The target is a TIGR02391 family protein from Streptomyces.

Target sequence: MAAARTVNRRLQQKLGRHDIGETDLCMQAFDMKDPAAGKPRLRFDGDRNTPTWRARQEGAKYLAAGAFLALRNVAAHEDEVTWTEQEALEHLATLSVLARRIEQCAVERAT

Starting minibinder: SEERARFLARFIRRFFELFDRAAAEAGDEGISRERLREIFSALRELVERRAPPDLVPFLRDKILELVPVFARRYGFSGDEGAGELSAFLRASQ

The predicted pose of the binder on its target:
Amino acid sequence: MAAARTVNRRLQQKLGRHDIGETDLCMQAFDMKDPAAGKPRLRFDGDRNTPTWRARQEGAKYLAAGAFLALRNVAAHEDEVTWTEQEALEHLATLSVLARRIEQCAVERAT
Amino acid sequence: SEERARFLARFIRRFFELFDRAAAEAGDEGISRERLREIFSALRELVERRAPPDLVPFLRDKILELVPVFARRYGFSGDEGAGELSAFLRASQ
């Protein structure tokens, strides 16, 4: 019966165990599509009709998506970490780099 | 050094766990100011109780750097910038 599957899904939502959704939200934040209800965008300043702006915008999207995937994988396996201390600090610095790009953006929302 | 690396990984894990949970609960309104304070306090408590002592000042600063900025990623109040959120969190210490 499908009832057990529905309960299992609700338990996953209750526990806050989302598998890929957070990566999709990160990619949606920097996506070049116009914002929609519940889908605000992060936008760098500058002329959006230039290749330079497009490269900056798309570069941030892929960097953010890749960083979240890699860093979540670490979070899932913390007790198996084989990093040196310097490598661990480099992973934390990656969060700081992403934070700087987010901070450089304005939030654009649907009207 | 291995202990320190493991703690840093635990910190990263906790950071994502707290934001993922808050985002799942927030819906279209984004993460509330009260929920953001709870995330901040949980990360501070982890660092104060469990971090190797020489990492404490560094991670304290990291929490203030990262939490307000990542709140904006999840649509936290459109009127507040990261600086205003950081000031609010400092006042809550």
């Amino acid at each position: 019966m499908a009832a057990a599957r529905t309960v299992n899904r609700r338990l996953q939502q209750k526990l806050g165990r989302h598998d890929i959704g957070e990566t999709d939200l990160c990619m949606q934040a920097f996506d070049m599509k116009d914002p929609a209800a519940g889908k605000p965008r992060l936008r760098f300043d500058g002329d959006r009709n230039t290749p330079t702006w497009r490269a900056r915008q798309e570069g941030a999207k892929y960097l953010a998506a890749g960083a979240f995937l890699a860093l979540r994988n670490v979070a899932a396996h913390e007790d198996e970490v084989t990093w040196t201390e310097q490598e661990a600090l480099e992973h934390l610095a990656t969060l700081s780099v992403l934070a700087r790009r987010i901070e450089q953006c304005a939030v654009e929302r649907a009207t | 050094s291995e202990e320190r690396a493991r703690f840093l990984a635990r910190f990263i894990r906790r950071f994502f766990e707290l934001f993922d949970r808050a985002a799942a609960e927030a819906g279209d309104e984004g993460i509330s100011r009260e929920r953001l304070r709870e995330i901040f306090s949980a990360l501070r408590e982890l660092v104060e109780r469990r971090a190797p002592p020489d990492l404490v000042p560094f991670l304290r600063d990291k929490i203030l750097e990262l939490v307000p900025v990542f709140a904006r990623r999840y649509g936290f109040s459109g009127d507040e910038g990261a600086g205003e959120l950081s000031a609010f969190l400092r006042a809550s210490q």

Every structure and every change in binding described here comes from a computational prediction, and none has been measured.

The first trial makes the substitution F58N, and predicted affinity drops sharply. F58, on the binder's third helix, lies against the target's L89 and L92. With asparagine there, the model cannot place the binder reliably, probably because a small polar amide is a poor cover for two leucines. The starting design remains the current lead.

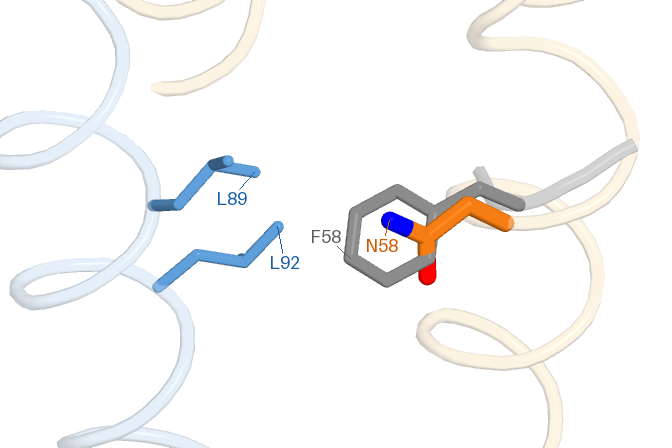
F58N beside the target's L89 and L92, with the old side chain in gray, the new one in orange and target residues in blue. In every panel, a dashed line is a polar contact in that particular model; the text follows the consensus of the predictions, so the two can differ.

With F11Y and D20Y together, both on the first helix, the binder is predicted to hold the target much more loosely. F11 rests on the target's L92, while D20 forms a salt bridge with the target's R72, close to its similarly charged E22. The variant has no dependable bound structure. A hydroxyl added to a greasy contact and a lost charge pair are both plausible causes, and this trial cannot separate them.

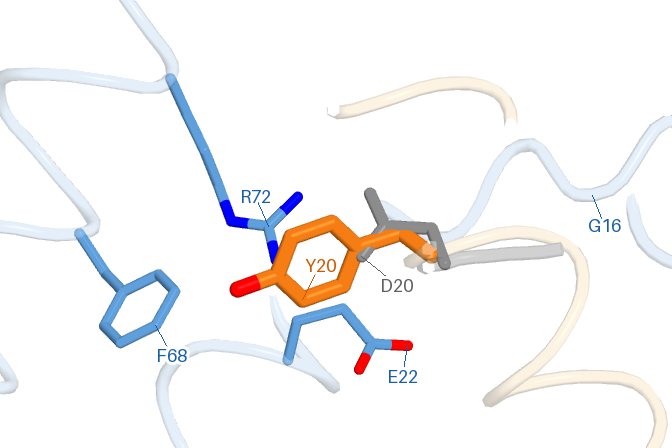
D20Y with the target's G16, E22, F68 and R72.

Pairing R13E with F16L greatly reduces modelled target engagement. R13 touches the target's A75 and pairs with its E78, and F16 fills a patch formed by the target's F68, L71 and R72. Glutamate would put like charges together, and leucine offers less surface than the ring. Either could be why the predicted complex becomes uncertain.

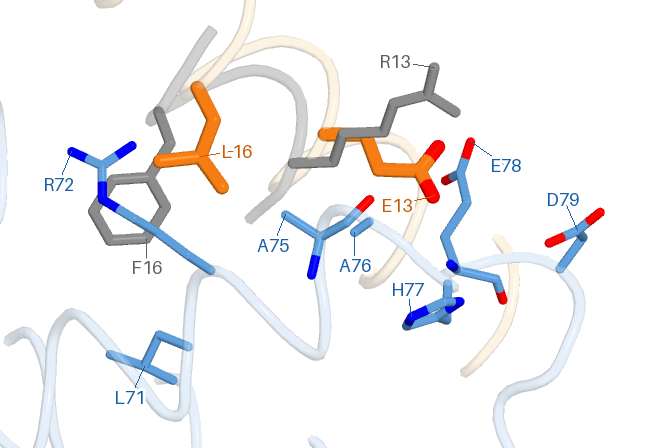
R13E and F16L near the target's L71, R72, A75 and E78.

Next come F16K and D20N, and computed affinity falls steeply, with no clear docking position. Lysine would bring a positive charge into the mostly hydrophobic F16 site, beside the target's R72, while asparagine removes the negative charge that paired with that arginine. Both look unfavorable, though their shares of the loss are unknown.

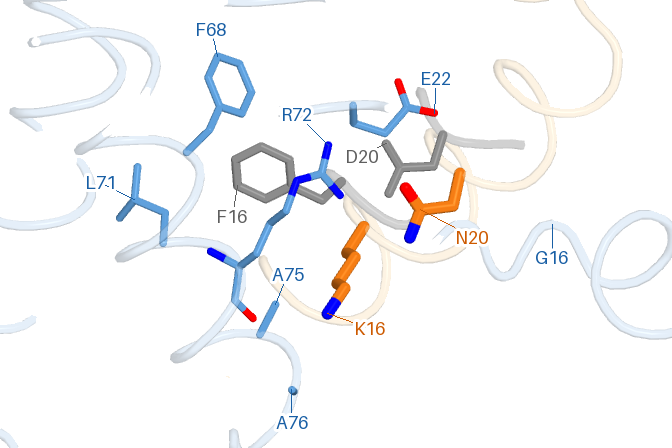
F16K and D20N among the target's E22, F68, L71 and R72.

F11V on its own is expected to bind far more weakly. The phenylalanine reaches the target's L92, and without it the model settles on no arrangement. Valine is also hydrophobic, so the position seems to need the ring's size or shape as well. Valine is a poorer helix former too.

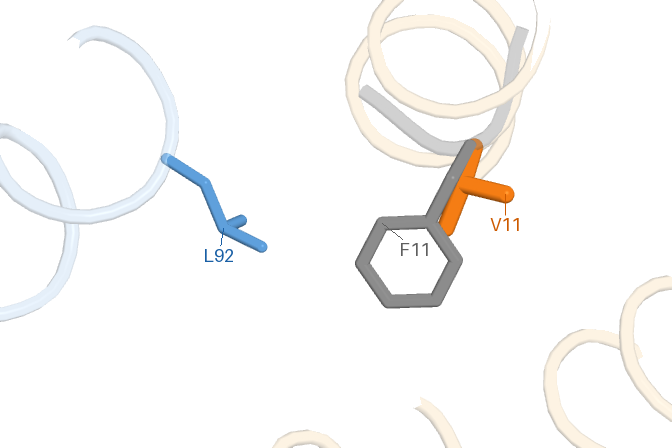
F11V next to the target's L92.

V69I lowers predicted engagement relative to the current lead. V69, on the third helix, nestles against the target's A99 and I102. Isoleucine adds just one carbon, yet the placement becomes unreliable, which suggests little spare room here.

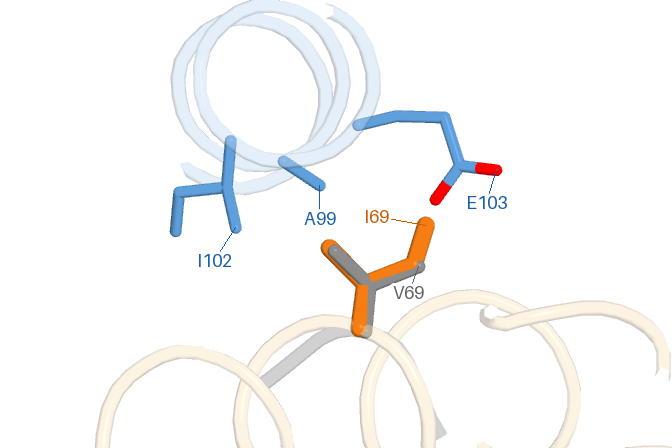
V69I facing the target's A99, I102 and E103.

With F58M, predicted affinity goes up, and this variant becomes the current lead. Methionine keeps the contact with the target's L92 and gives up the one with L89, so the contacts alone do not explain the gain. A flexible hydrophobic chain may settle more easily than a rigid ring, while still supplying the nonpolar surface that asparagine lacked.

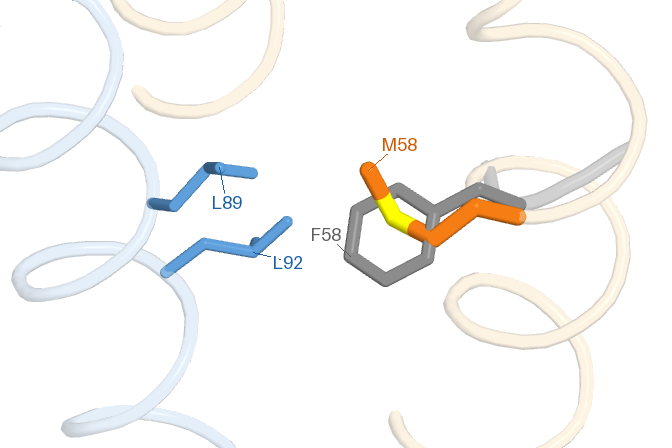
F58M alongside the target's L89 and L92.

L8Y combined with E65Y gives a binder predicted to grip far less tightly. L8, on the first helix, sits against the target's A88 and L89, and E65, on the third, hydrogen bonds to its S96. No trustworthy complex emerges. Two bulky rings could crowd the interface or disrupt that bond, but neither can be singled out.

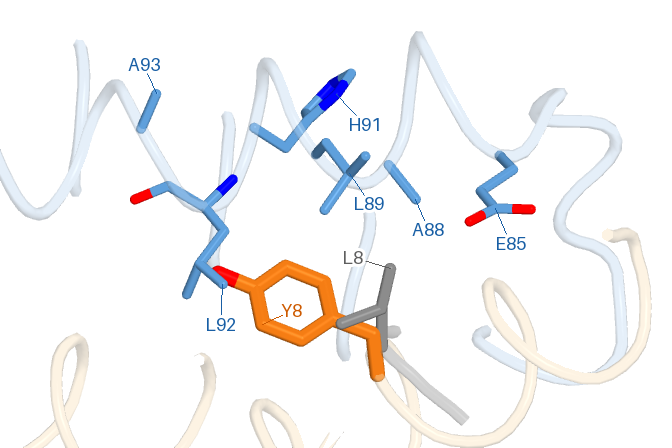
L8Y near the target's E85, A88, L89 and L92.

The effect of Y74G is a large reduction in modelled engagement. Y74, on the third helix, only grazes the target's F68 and R72, so its contacts hardly account for the model's failure to dock the variant. Glycine tends to destabilize helices, and the tyrosine may also help support the binder's own fold.

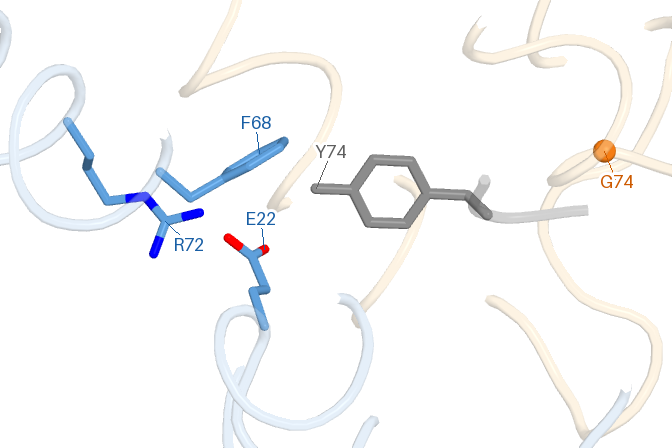
Y74G with the target's E22, F68 and R72.

I12L sends computed affinity sharply down. In the current lead, I12 projects from the first helix toward the target's W83, H91 and L92. Leucine has the same atoms but branches one carbon farther out, and it yields no convincing bound structure. This pocket appears to select for shape as well as hydrophobicity.

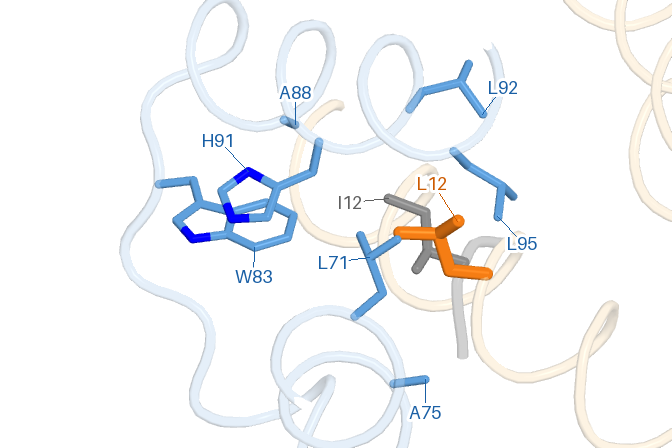
I12L among the target's L71, W83, H91 and L92.

With R72L, the binder is predicted to hold the target much more tightly, and it takes over as the current lead. The binder's R72, on the third helix, hydrogen bonded to the target's backbone at I102 and C105. Leucine instead lies against the target's C26, A29 and I102, a nonpolar patch that plausibly suits it better than a charged group.

The whole binder also shifts. F16 picks up the target's A75, E65 its A99 and V69 its F68, while I12 leaves H91 and both F15 and F16 leave L95. Some of the gain may come from this reseating.

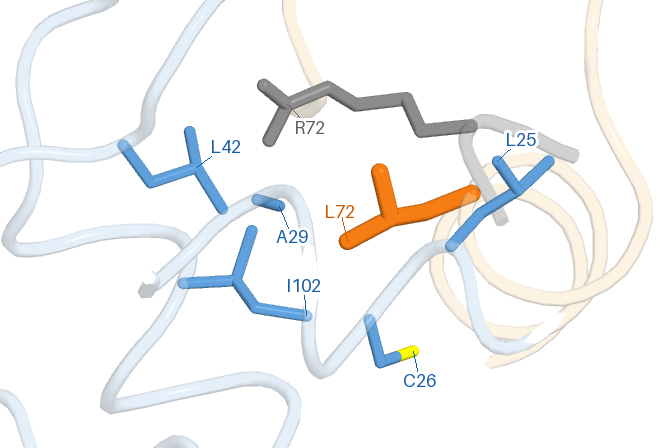
R72L with the target's L25, C26, A29, L42 and I102.

R13A and A24E together improve predicted engagement, and both are carried forward in the current lead. By this stage R13 has no salt bridge to the target's E78 and touches only its A75, whereas alanine fits against both. Position 24, also on the first helix, makes no lasting target contact before or after. Elsewhere, the binder's R73 gains a contact with the target's D24. A small residue at 13 may let the helix sit closer, but the gain belongs to the pair of substitutions.

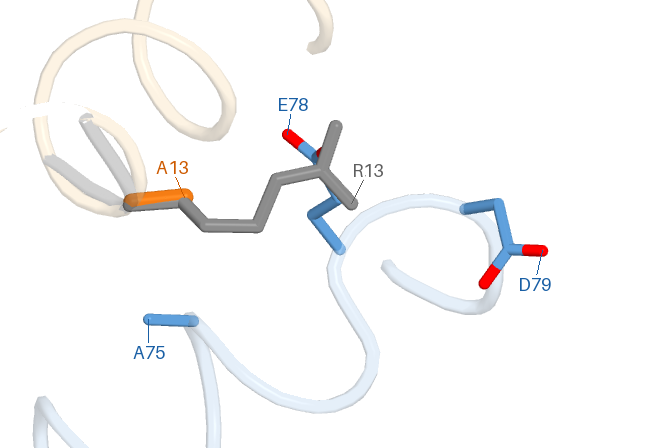
R13A beside the target's A75, E78 and D79.

For I12S, predicted affinity plunges. After the shift, I12 is surrounded by the target's L71, W83 and L92. Serine would leave much of that space empty and put a hydroxyl among hydrophobic groups, a likely reason that no firm placement is found.

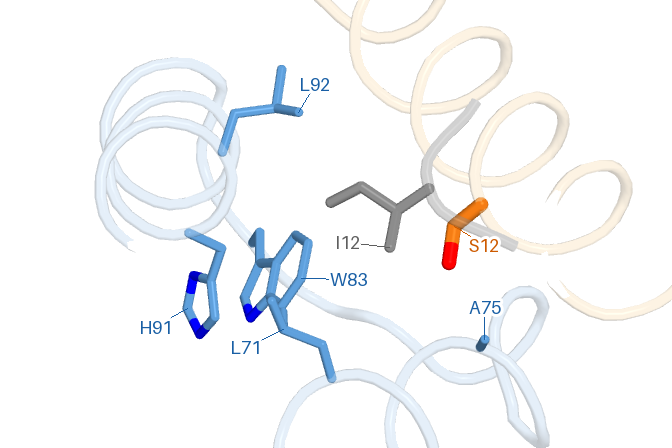
I12S among the target's L71, A75, W83 and L92.

E65R is expected to bind much more loosely. The glutamate hydrogen bonds to the target's S96 and lies along S96 and A99, while arginine loses these contacts and merely brushes the target's E103. The binder's L72 also slips off the target's I102, although M58 regains a contact with L92. The lost bond probably matters, and a positive charge near the target's R100 may add to the cost.

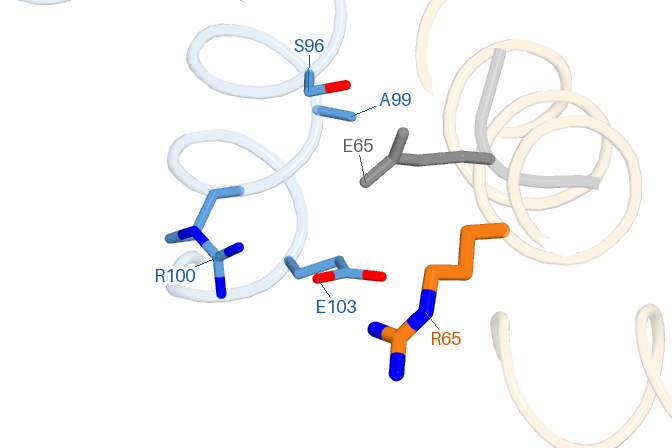
E65R with the target's S96, A99, R100 and E103.

S1A together with I12V reduces computed engagement. S1, at the binder's N-terminus, makes a backbone hydrogen bond to the target's E85, which alanine only skims. Valine at 12 keeps the target's L92 but loses L71 and W83. An underfilled pocket would fit the other results at position 12, though S1A may contribute.

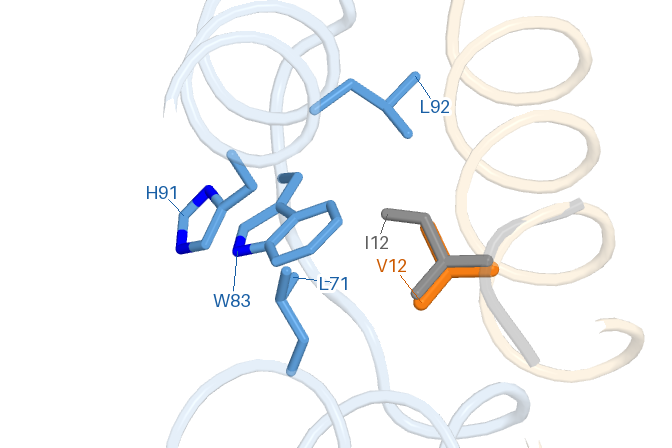
I12V facing the target's L71, W83, H91 and L92.

With I12A and F16Q, modelled affinity falls a long way and the binding position becomes uncertain. Alanine is too short to replace I12 against the target's L71, W83 and L92, and glutamine is a polar stand-in for the ring that touched its F68, L71, R72 and A75. Together they probably strip the first helix of much of its hydrophobic footing.

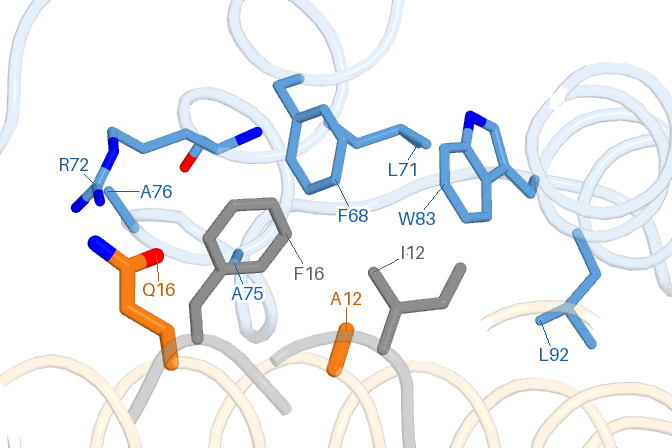
I12A and F16Q near the target's F68, L71, R72, W83 and L92.

L66V is predicted to bind far less tightly. Both residues touch the target's L95 from the third helix. Elsewhere, the binder's K62 gains the target's L92 and its A5 loses the target's T84, modest changes that do not explain so large a drop. The shorter valine may fit less snugly or weaken the helix.

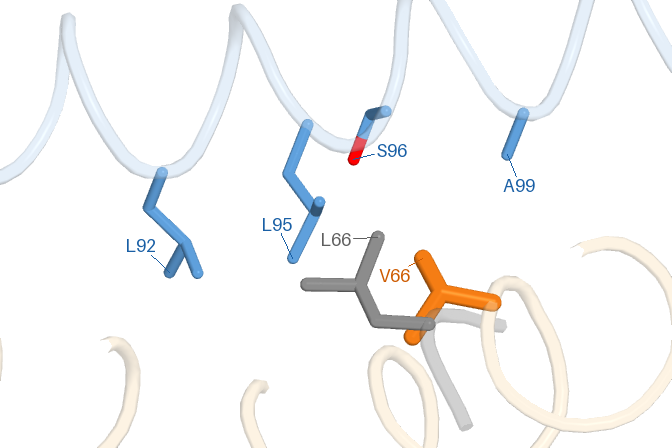
L66V beside the target's L92, L95, S96 and A99.

S1F strongly reduces predicted engagement, leaving no reliable model of the complex. The bond from S1 to the target's E85 uses the backbone, so phenylalanine could in principle keep it. A large ring may get in the way at the start of the helix, but the contacts give no clear answer.

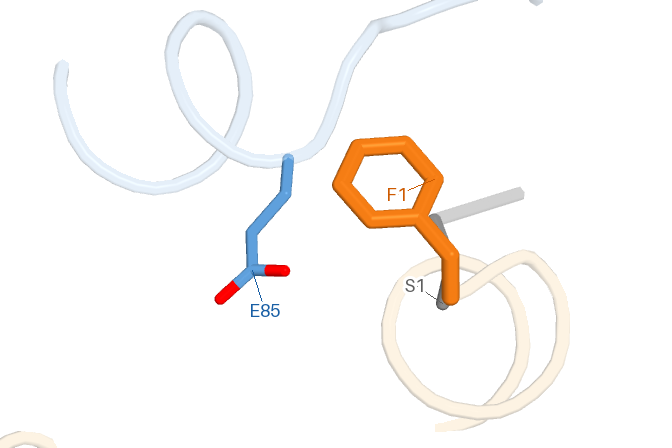
S1F next to the target's E85.

With D28S, predicted affinity stays about the same. Position 28 lies in a binder loop, and neither residue makes a lasting contact with the target, which likely explains the indifference. The current lead keeps its aspartate.

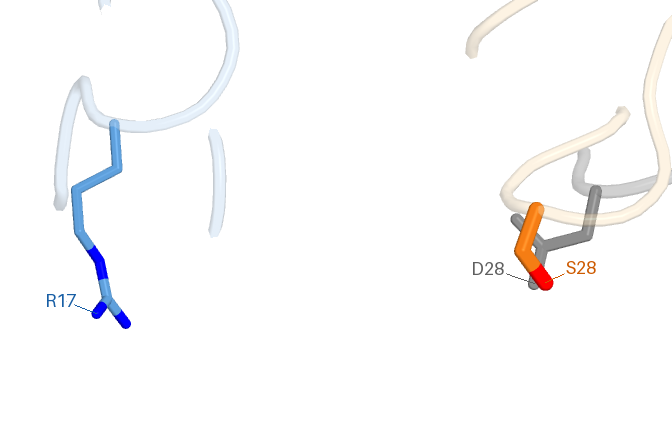
D28S with the target's R17.

The best design overall carries R13A, A24E, F58M and R72L. It is predicted to bind far better than the starting design, and its interface is modelled with confidence.

Final sequence: SEERARFLARFIARFFELFDRAAEEAGDEGISRERLREIFSALRELVERRAPPDLVPMLRDKILELVPVFALRYGFSGDEGAGELSAFLRASQ

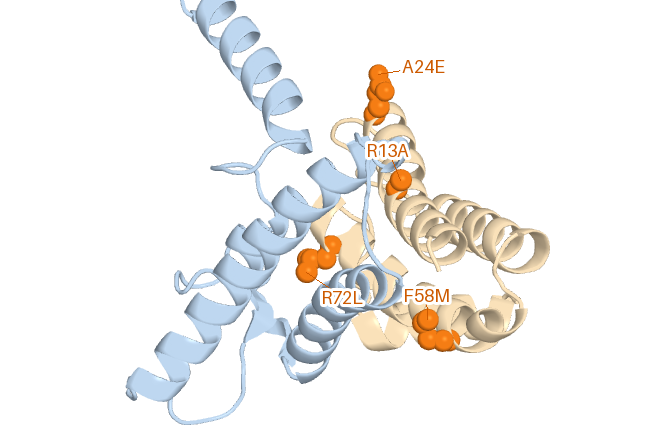
The final complex, with the target in pale blue, the binder in pale orange and the side chains that differ from the start as orange spheres.

The predictions favor a binder that lays closely fitted hydrophobic side chains from two helices against this target. On the first helix, that means phenylalanine at 11 for the target's L92 and isoleucine at 12 for its L71, W83 and L92. L8 and F16 also look worth keeping, although they were only changed alongside other residues. Alanine suits position 13, at least in company with E24. On the third helix, the predictions favor leucine at 66 for the target's L95, valine at 69 for its A99 and I102, and leucine at 72, the largest gain, for its C26 and I102. Methionine is preferred at 58, even though it has no steady target contact in the final complex.

Polar contacts frame this core. The binder's R4 and S1 meet the target's E85, R10 its E78, D20 its R72 and R73 its D24, while K62 and E65 hydrogen bond to its S96 and Y74 to its R72. Several of these were never tested. The predictions argue against polar residues at 12 or 58, arginine at 65 or 72, a bulky ring at 1 and glycine at 74. They also discourage seemingly mild hydrophobic swaps at 11, 12, 66 and 69, where the exact size and branching of the side chain appear to matter.